# Design review: a minibinder for hydroxyacylglutathione hydrolase

The target was hydroxyacylglutathione hydrolase from Rhodobacterales.

Target sequence: MVMGCGRLFEGSPAQMWETLERLSALPGETLLHSGHEYALSNIRFALSVDPQNAELRRRAVETQALRAAGRPSVPARLDHERATNPFLRAGDPAIKAGLGLNDAPDVAVFTELRRRKDAF

Starting binder: GDDDDDDFPFELMLAHNPKGNTAKFLVMADGNPKKLSSKEIKEFEKSVEKIVKIIKDLGLKPPFADLIFFNVPESVKELLIEIIKELKKEFLQ

Predicted structure:
């Protein structure tokens, strides 16, 4: 499942980023099960900020096929989420470059990703 | 461009380590609700039921699943805990 992140209203961007870092630190074989199907909408946003990511492009095709067949997009491996979810990839140089934030700390890149998702 | 699921302000996940019988039950706000509508409460209950079914289908033995809230307003957290207590009866502590 391509994982989004929640809107910021009680926490700071730094607190949310810290939480996502803790999730991302779990073993890569960790299986993520979700009670909701957010994958297609989250993938559309992810492609808008990480369009050259081959793993994400492949996941988009696979997820569209699953959902067209009425099948769930979960469980998903955490290592696959780390490779495709832009909110776990704020340190990626290509994402930073696409946002115009090449020299920014990861938390600032995460903050801009969240701002763009809110306006998407 | 949005799916109809974008209006629901929470994401519920079970993070399960397949090498063991441990899990984390994660509740993350994916919106900014000042209060929950009846529709939102019902959808949250359905989401909890899906996670409980997943726990049962995986055969997870209770001693423990960590309940972790991310970015959830205190104003709604008590209600969410009450809804999840059914899970706690079977799978927590």
């Amino acid at each position: 499942m391509v994982m989004g992140c929640g809107r910021l209203f009680e926490g700071s961007p730094a607190q949310m980023w810290e939480t996502l870092e803790r999730l991302s630190a779990l073993p890569g074989e960790t299986l993520l099960h979700s009670g909701h199907e957010y994958a297609l909408s989250n993938i559309r946003f992810a492609l808008s900020v990480d369009p050259q990511n081959a793993e994400l492009r492949r996941r988009a095709v696979e997820t569209q096929a699953l959902r067209a067949a009425g099948r769930p997009s979960v469980p998903a491996r955490l290592d696959h989420e780390r490779a495709t979810n832009p909110f776990l990839r704020a340190g990626d140089p290509a994402i930073k470059a696409g946002l115009g934030l090449n020299d920014a700390p990861d938390v600032a890149v995460f903050t801009e990703l969240r701002r763009r998702k809110d306006a998407f | 461009g949005d799916d109809d699921d974008d209006d629901f302000p929470f994401e519920l996940m079970l993070a399960h380590n397949p090498k063991g019988n441990t899990a984390k039950f994660l509740v993350m706000a994916d919106g900014n609700p000042k209060k929950l509508s009846s529709k939102e409460i019902k959808e949250f209950e359905k989401s909890v039921e899906k996670i409980v079914k997943i726990i049962k289908d995986l055969g997870l033995k209770p001693p423990f699943a960590d309940l972790i809230f991310f970015n959830v307003p205190e104003s709604v957290k008590e209600l969410l805990i009450e809804i999840i207590k059914e899970l706690k009866k079977e799978f927590l502590q």

All structures and binding effects described here were computed, not measured.

## The first strand and surrounding loops

Variant 1 was p.Ala15His + p.Asp30Tyr + p.Asn71Val. Ala15, on the binder's first strand, had grazed target residues 30–32. In the loops, Asp30 had rested against target Gly6, and Asn71 had touched target Met16 and hydrogen-bonded to the Arg7 backbone. Predicted binding was reduced. In a shifted pose, His15 met target Pro27, Glu29 and Thr30, Tyr30 met Cys5, Gly6 and Met16, and Val71 met Thr19. These contacts probably could not repay the loss of the Arg7 bond and of a backbone bond between binder Leu14 and target His33.

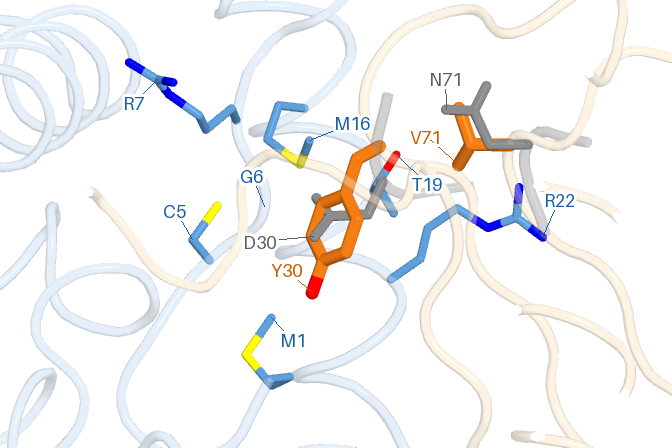
Replacements p.Asp30Tyr + p.Asn71Val near target Gly6, Arg7, Met16 and Thr19, with the old binder laid onto the new pose (old side chains gray, new orange, target blue). In every panel, a dashed line is a polar contact in that particular model; the discussion ignores those that don't recur across predictions.

Variant 2, again built on the starting design, was p.Gly1Tyr + p.Leu12Gln + p.Met13Tyr. Gly1 had no lasting partner, while on the first strand Leu12 had brushed target residues 33–35 and Met13 had lain against target Met3 and Ser34. The set was predicted to destabilize the complex severely. Tyr1 stayed free, Gln12 stayed marginal, and Tyr13 touched target Met1 and Ser34. The contacts did not explain so large a drop.

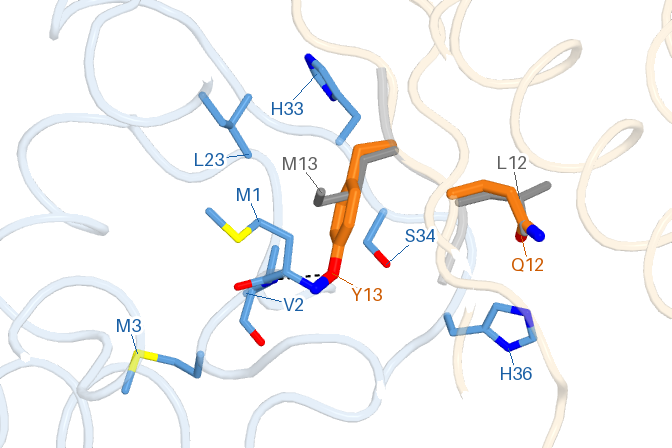
Replacements p.Leu12Gln + p.Met13Tyr beside target Met1, Met3, His33 and Ser34.

Variant 3, p.Met13Thr, changed only the methionine facing target Met3 and Ser34. It was predicted to be tolerated, and the incumbent stayed. Thr13 leaned on target Leu32 instead, suggesting that a small, strand-favoring residue could serve here.

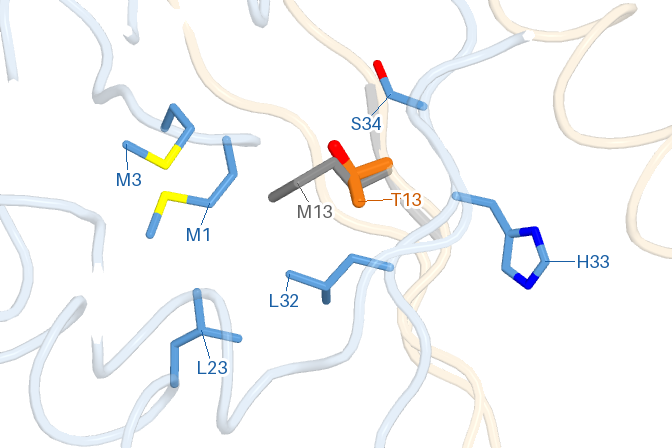
Replacement p.Met13Thr among target Met3, Leu32 and Ser34.

Variant 4 was p.Leu14Glu + p.Asn17Asp + p.Pro73Ile. On the strand, Leu14 had paired its backbone with target His33 and Asn17 had skimmed target Pro27, while loop residue Pro73 had touched target Glu10. Predicted binding was greatly reduced, and no reliable pose emerged. The added negative charges may have disturbed the pairing strand, though no single replacement could be blamed.

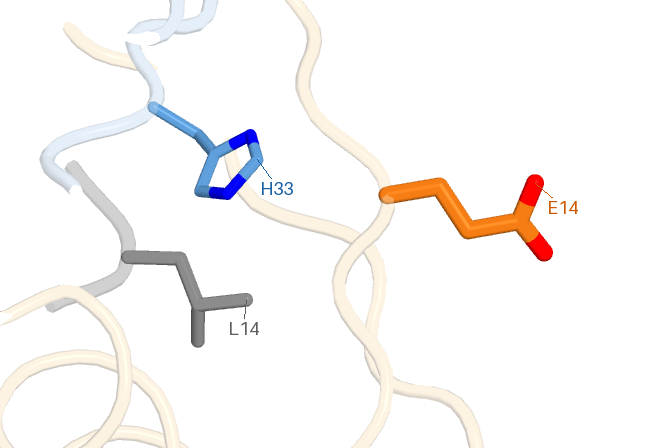
Replacement p.Leu14Glu beside target His33, with the variant laid onto the earlier pose.

Variant 5 combined p.Asp3Trp + p.Ala15Tyr + p.Pro73Tyr. Loop residue Asp3 had been unengaged, Ala15 had just reached target residues 30–32, and Pro73 had adjoined target Glu10. Predicted binding was essentially unchanged. Trp3 found no partner, Tyr15 contacted target Leu23, Thr30 and Leu32, and Tyr73 kept the Glu10 contact. Position 15 apparently had room for a ring, without evident benefit.

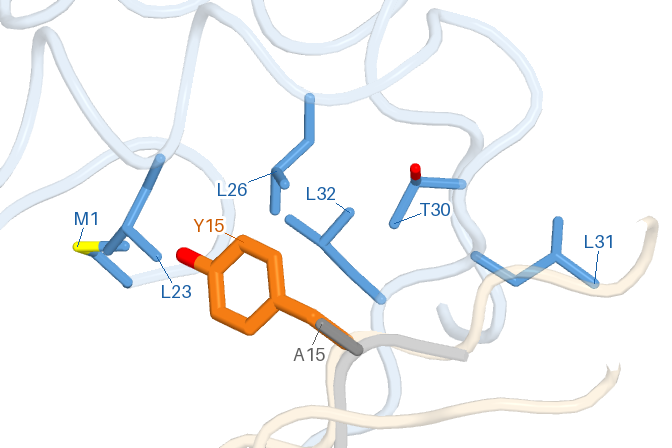
Replacement p.Ala15Tyr with target Leu23, Thr30 and Leu32.

Variant 6 was p.Ala29Gly + p.Asp30Ser + p.Glu82Lys. Second-strand Ala29 had grazed target Gly6 and Arg7, Asp30 had touched Gly6, and second-helix Glu82 had made no steady contact. The combination was predicted to be tolerated. Gly29 and Ser30 only brushed that target loop, and the salt bridge from binder Lys19 to target Glu29 disappeared, so neither it nor the Asp30 contact seemed essential.

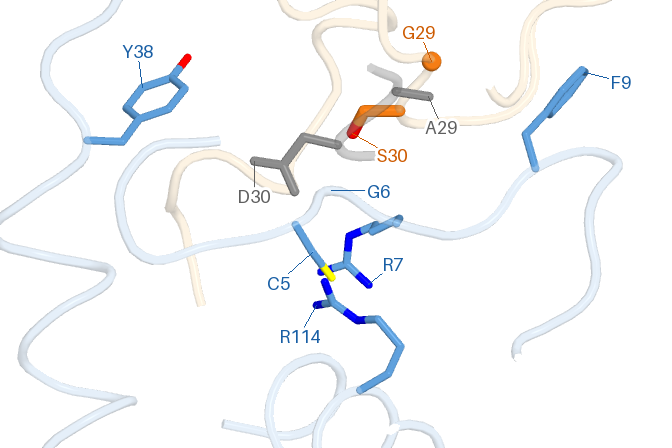
Replacements p.Ala29Gly + p.Asp30Ser near target Gly6 and Arg7.

Variant 7 carried p.Met13Arg + p.Leu14Lys + p.Lys19Arg. Met13 had faced target Met3 and Ser34, Leu14 had bonded to target His33, and loop residue Lys19 had paired with target Glu29. This was predicted to be highly damaging. The binder could not be placed with confidence, plausibly because adjacent positive charges suited this hydrophobic stretch of strand poorly.

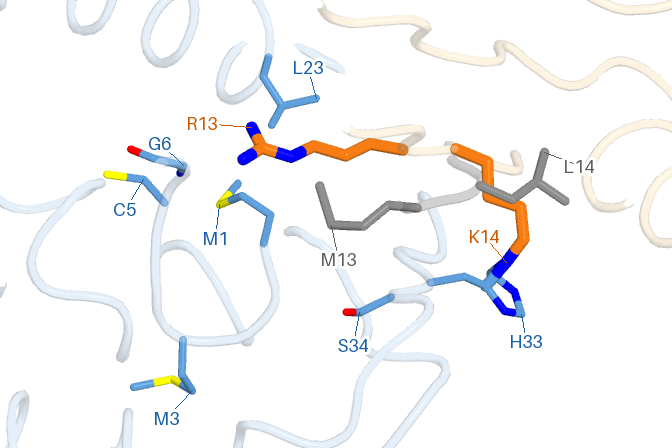
Replacements p.Met13Arg + p.Leu14Lys with target Met3, Leu23, His33 and Ser34.

Variant 8 was p.Glu11Pro + p.Asp30Gly + p.Asn32Thr. First-strand Glu11 had contacted target Tyr38, and loop residues Asp30 and Asn32 had contacted target Gly6 and Phe9, respectively. The replacements were predicted to destabilize the complex. All three new residues made only glancing contact, and binder Asn71 left target Met16. Thinner packing may have been responsible, as may proline's poor fit in a strand.

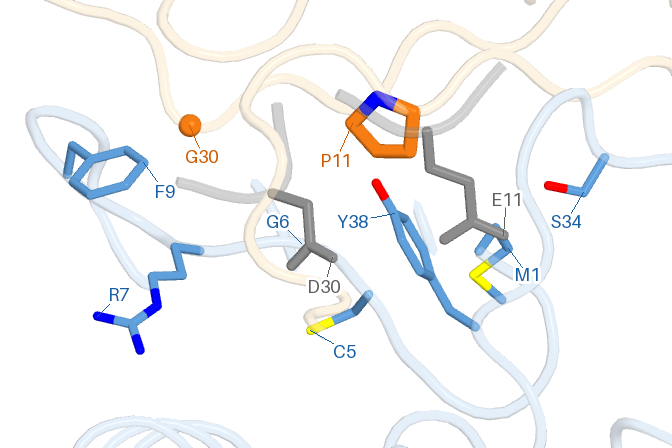
Replacements p.Glu11Pro + p.Asp30Gly near target Met1, Gly6, Phe9 and Tyr38.

## The third strand and the target helix

Variant 9 was p.Pro18Val + p.Lys19Arg + p.Phe70Leu. Loop residues Pro18 and Lys19 had engaged target Glu29, and third-strand Phe70 had sat against Thr19 on the target helix. Predicted binding was about the same, leaving the starting design as the incumbent. Val18 moved to target Leu31, Arg19 disengaged, and Leu70 retained Thr19. The Glu29 salt bridge again looked dispensable.

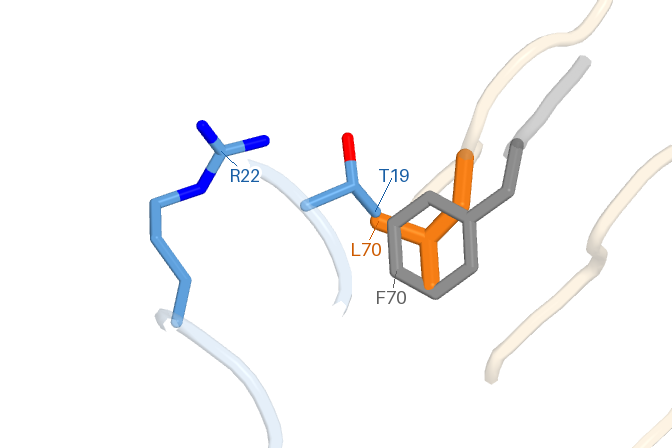
Replacement p.Phe70Leu facing target Thr19 and Arg22.

Variant 10, p.Phe70Val, altered only the residue resting on target Thr19. It was predicted to stabilize the complex and became the incumbent. Val70 touched both Met16 and Thr19 of the target, although binder Met13 lost target Ser34 and binder Leu58 lost target His33. A compact, beta-branched side chain probably suited the strand and fitted the helix better than the ring had.

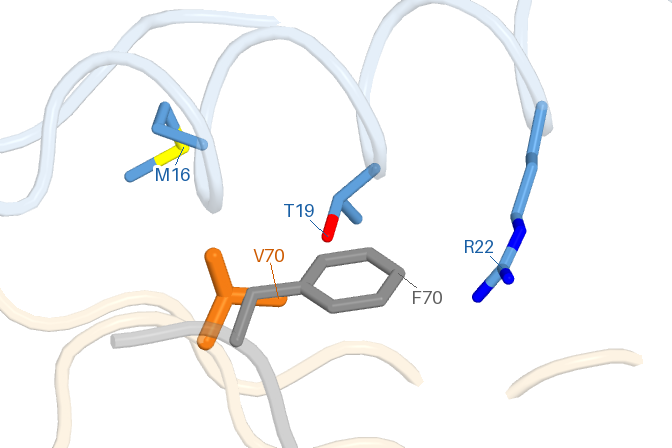
Replacement p.Phe70Val facing target Met16, Thr19 and Arg22.

## The first helix and the target strand

Variant 11 added p.Ile51Leu in the binder's first helix, where isoleucine had lightly touched target His33 and Gly35. Predicted binding was reduced. Leu51 pressed against target His33, Ser34 and Gly35, but binder Asp30 lost its hold on target Gly6 and Arg7, including a hydrogen bond. Leucine's different shape may have nudged the binder away from that loop.

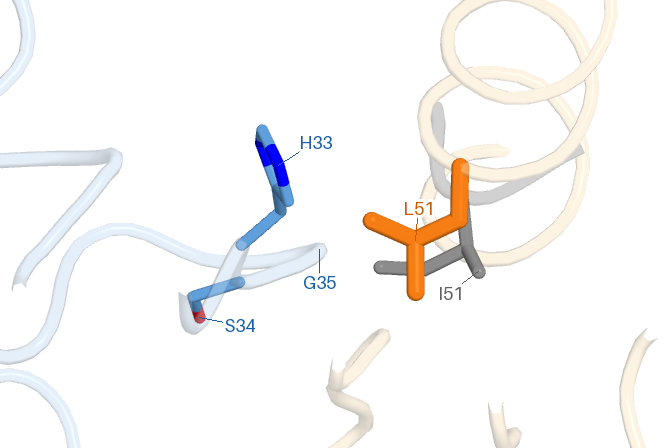
Replacement p.Ile51Leu beside target His33, Ser34 and Gly35.

Variant 12 was p.Ser47Gln, in the same helix, where the incumbent's serine had only skimmed target His36. It was predicted to be tolerated and was not carried forward. Gln47 contacted target Gly35 and His36 and hydrogen-bonded to the latter, a gain perhaps offset by the cost of ordering a flexible polar side chain.

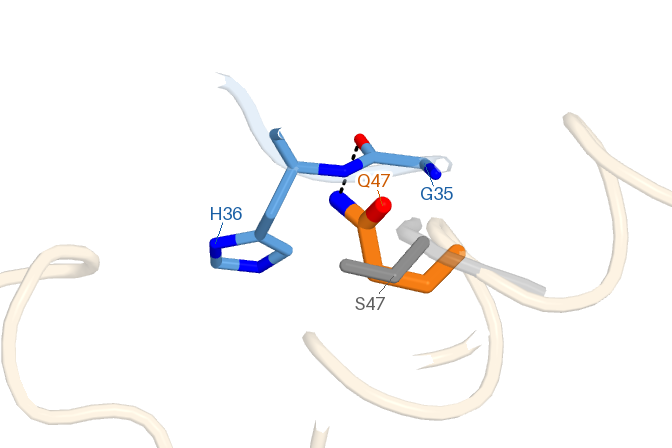
Replacement p.Ser47Gln beside target Gly35 and His36.

Variant 13 joined p.Leu12Ile + p.Ala15Ile + p.Ile51Leu. Leu12 had shared a backbone bond with target Gly35, while Ala15 had grazed target residues 30–32 and Ile51 target His33 and Gly35. The set was predicted to be damaging. Ile12 kept the bond, Ile15 met target Leu32, and Leu51 met His33 and Gly35, but binder Lys24 left target Leu26. Given its effect alone, Leu51 was the likeliest cause.

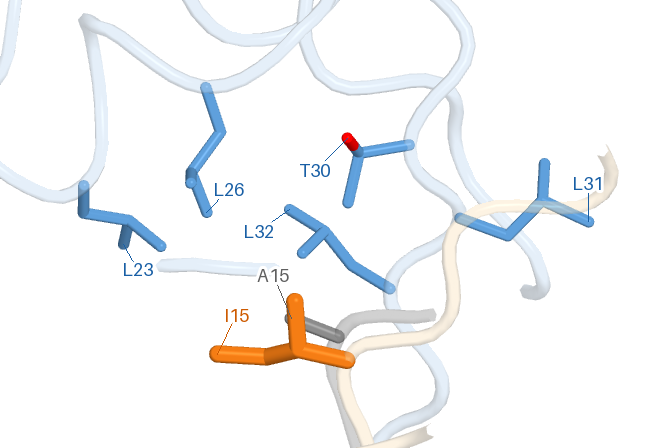
Replacement p.Ala15Ile among target Leu23, Leu26 and Leu32.

## Loops and strands across the interface

Variant 14 was p.Pro18Val + p.Ala29Leu + p.Glu43Asp. Pro18 had lain against target Glu29 and Leu31, Ala29 had brushed target Gly6 and Arg7, and first-helix Glu43 had been unengaged. Predicted binding fell below the incumbent's. Val18 kept only Leu31, and Leu29 and Asp43 had no steady partner. Since Val18 had appeared in a tolerated variant, the other replacements may have strained the binder's fold, but the contacts left this unresolved.

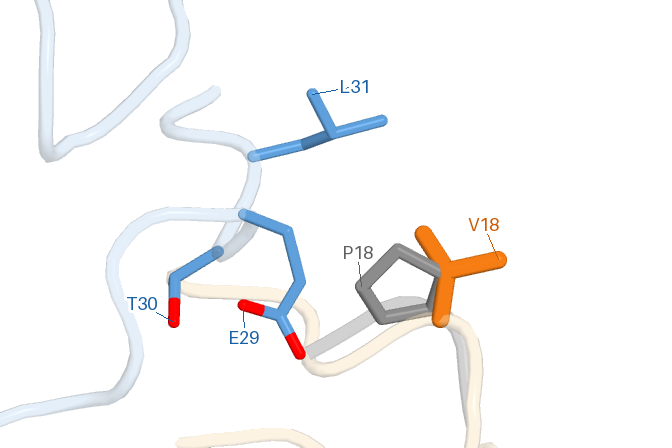
Replacement p.Pro18Val near target Glu29, Thr30 and Leu31.

Variant 15 was p.Phe8Tyr + p.Leu14Arg + p.Asn71Asp. Loop residue Phe8 had touched target His36, and Leu14 had paired with target His33. Asn71 had bonded to the target backbone at Arg7 and Phe9 while contacting Leu8 and Met16. The set was predicted to destabilize the complex strongly, with no dependable pose. Every variant with a charge at position 14 had behaved this way, though never with that replacement alone. Asp71 also lacked asparagine's side-chain hydrogen-bond donor, which may have contributed.

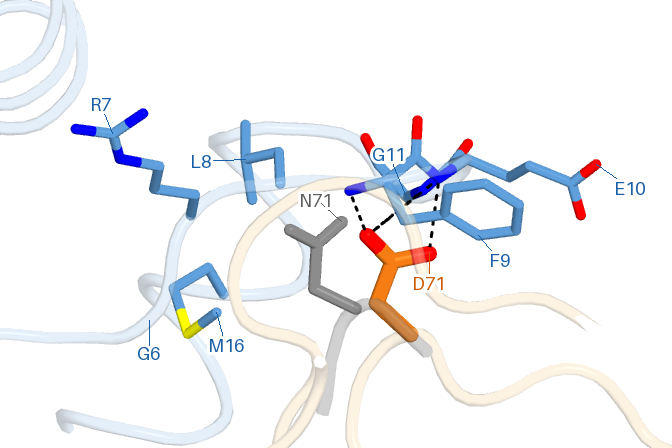
Replacement p.Asn71Asp with target Arg7, Leu8, Phe9 and Met16.

Variant 16 was p.Asp30Gly + p.Ser47Gln + p.Ile68Glu. Asp30 had touched target Gly6 and Arg7 and bonded to the Arg7 backbone, Ser47 had skimmed target His36, and third-strand Ile68 had no steady partner. Predicted binding was improved, and this variant became the incumbent. Glu68 formed a salt bridge with target Arg22, Gln47 rested on target Gly35, and Gly30 brushed target residues 7–9. Binder Glu11 gained a bond to the target Gly6 backbone and binder Met13 reached target Leu23, while Asn71 lost its Arg7 bond. The new charge pair was a plausible cause, since Gln47 alone had been neutral and Gly30 had appeared in a damaging set, but Glu68 was never isolated.

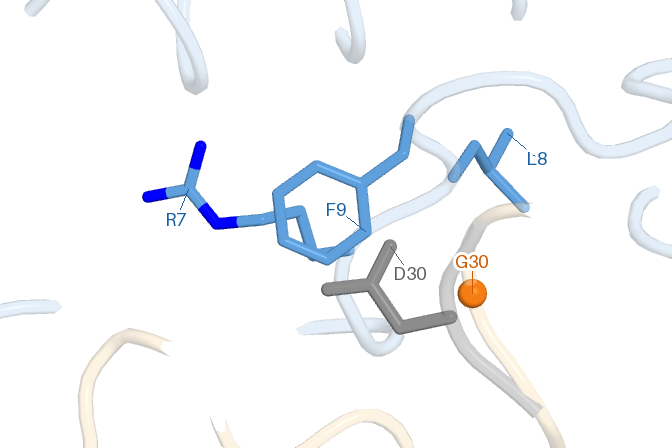
Replacement p.Asp30Gly near target Arg7, Leu8 and Phe9, with the old binder laid onto the new pose.

## The whole interface

The best design carried p.Asp30Gly + p.Ser47Gln + p.Ile68Glu + p.Phe70Val. Its predicted binding was greatly improved over the start, and its interface was modelled with confidence.

Final binder: GDDDDDDFPFELMLAHNPKGNTAKFLVMAGGNPKKLSSKEIKEFEKQVEKIVKIIKDLGLKPPFADLEFVNVPESVKELLIEIIKELKKEFLQ

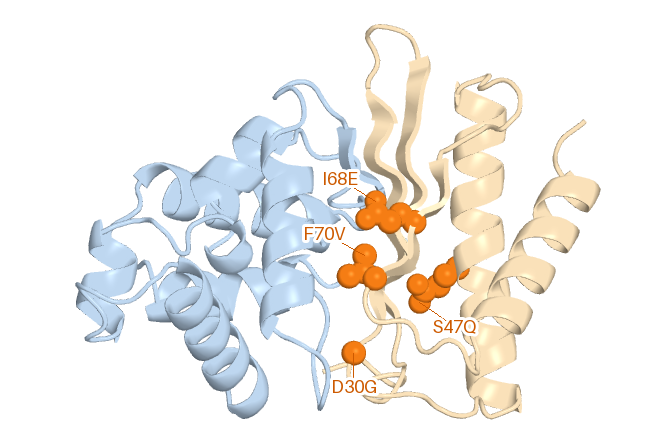
The final complex, with the target pale blue, the binder pale orange and side chains that differ from the start as orange spheres.

The predictions favored a binder strand whose backbone at positions 12, 14 and 16 paired with target Gly35, His33 and Leu31. Leucines at 12 and 14 were the best-supported choices. Binder Met13 covered target Met1, Leu23 and Leu32, although threonine was tolerated there.

Against the target helix, they favored a compact valine at 70 near Thr19, the only replacement predicted to be advantageous on its own, and, less certainly, a glutamate at 68 opposite Arg22. The binder's first helix supported the interface through Gln47 and Lys50 at target Gly35 and Ile54 at target His33, while the salt bridge to target Glu29 appeared optional.

The predictions disfavored leucine at binder position 51. On the evidence of combined replacements only, they also disfavored charges at 13 and 14, Gln12 together with Tyr13, proline at 11, and replacing Asn71. Extra local contact often brought no predicted gain, so preserving the strand pairing appeared to matter more than adding bulk.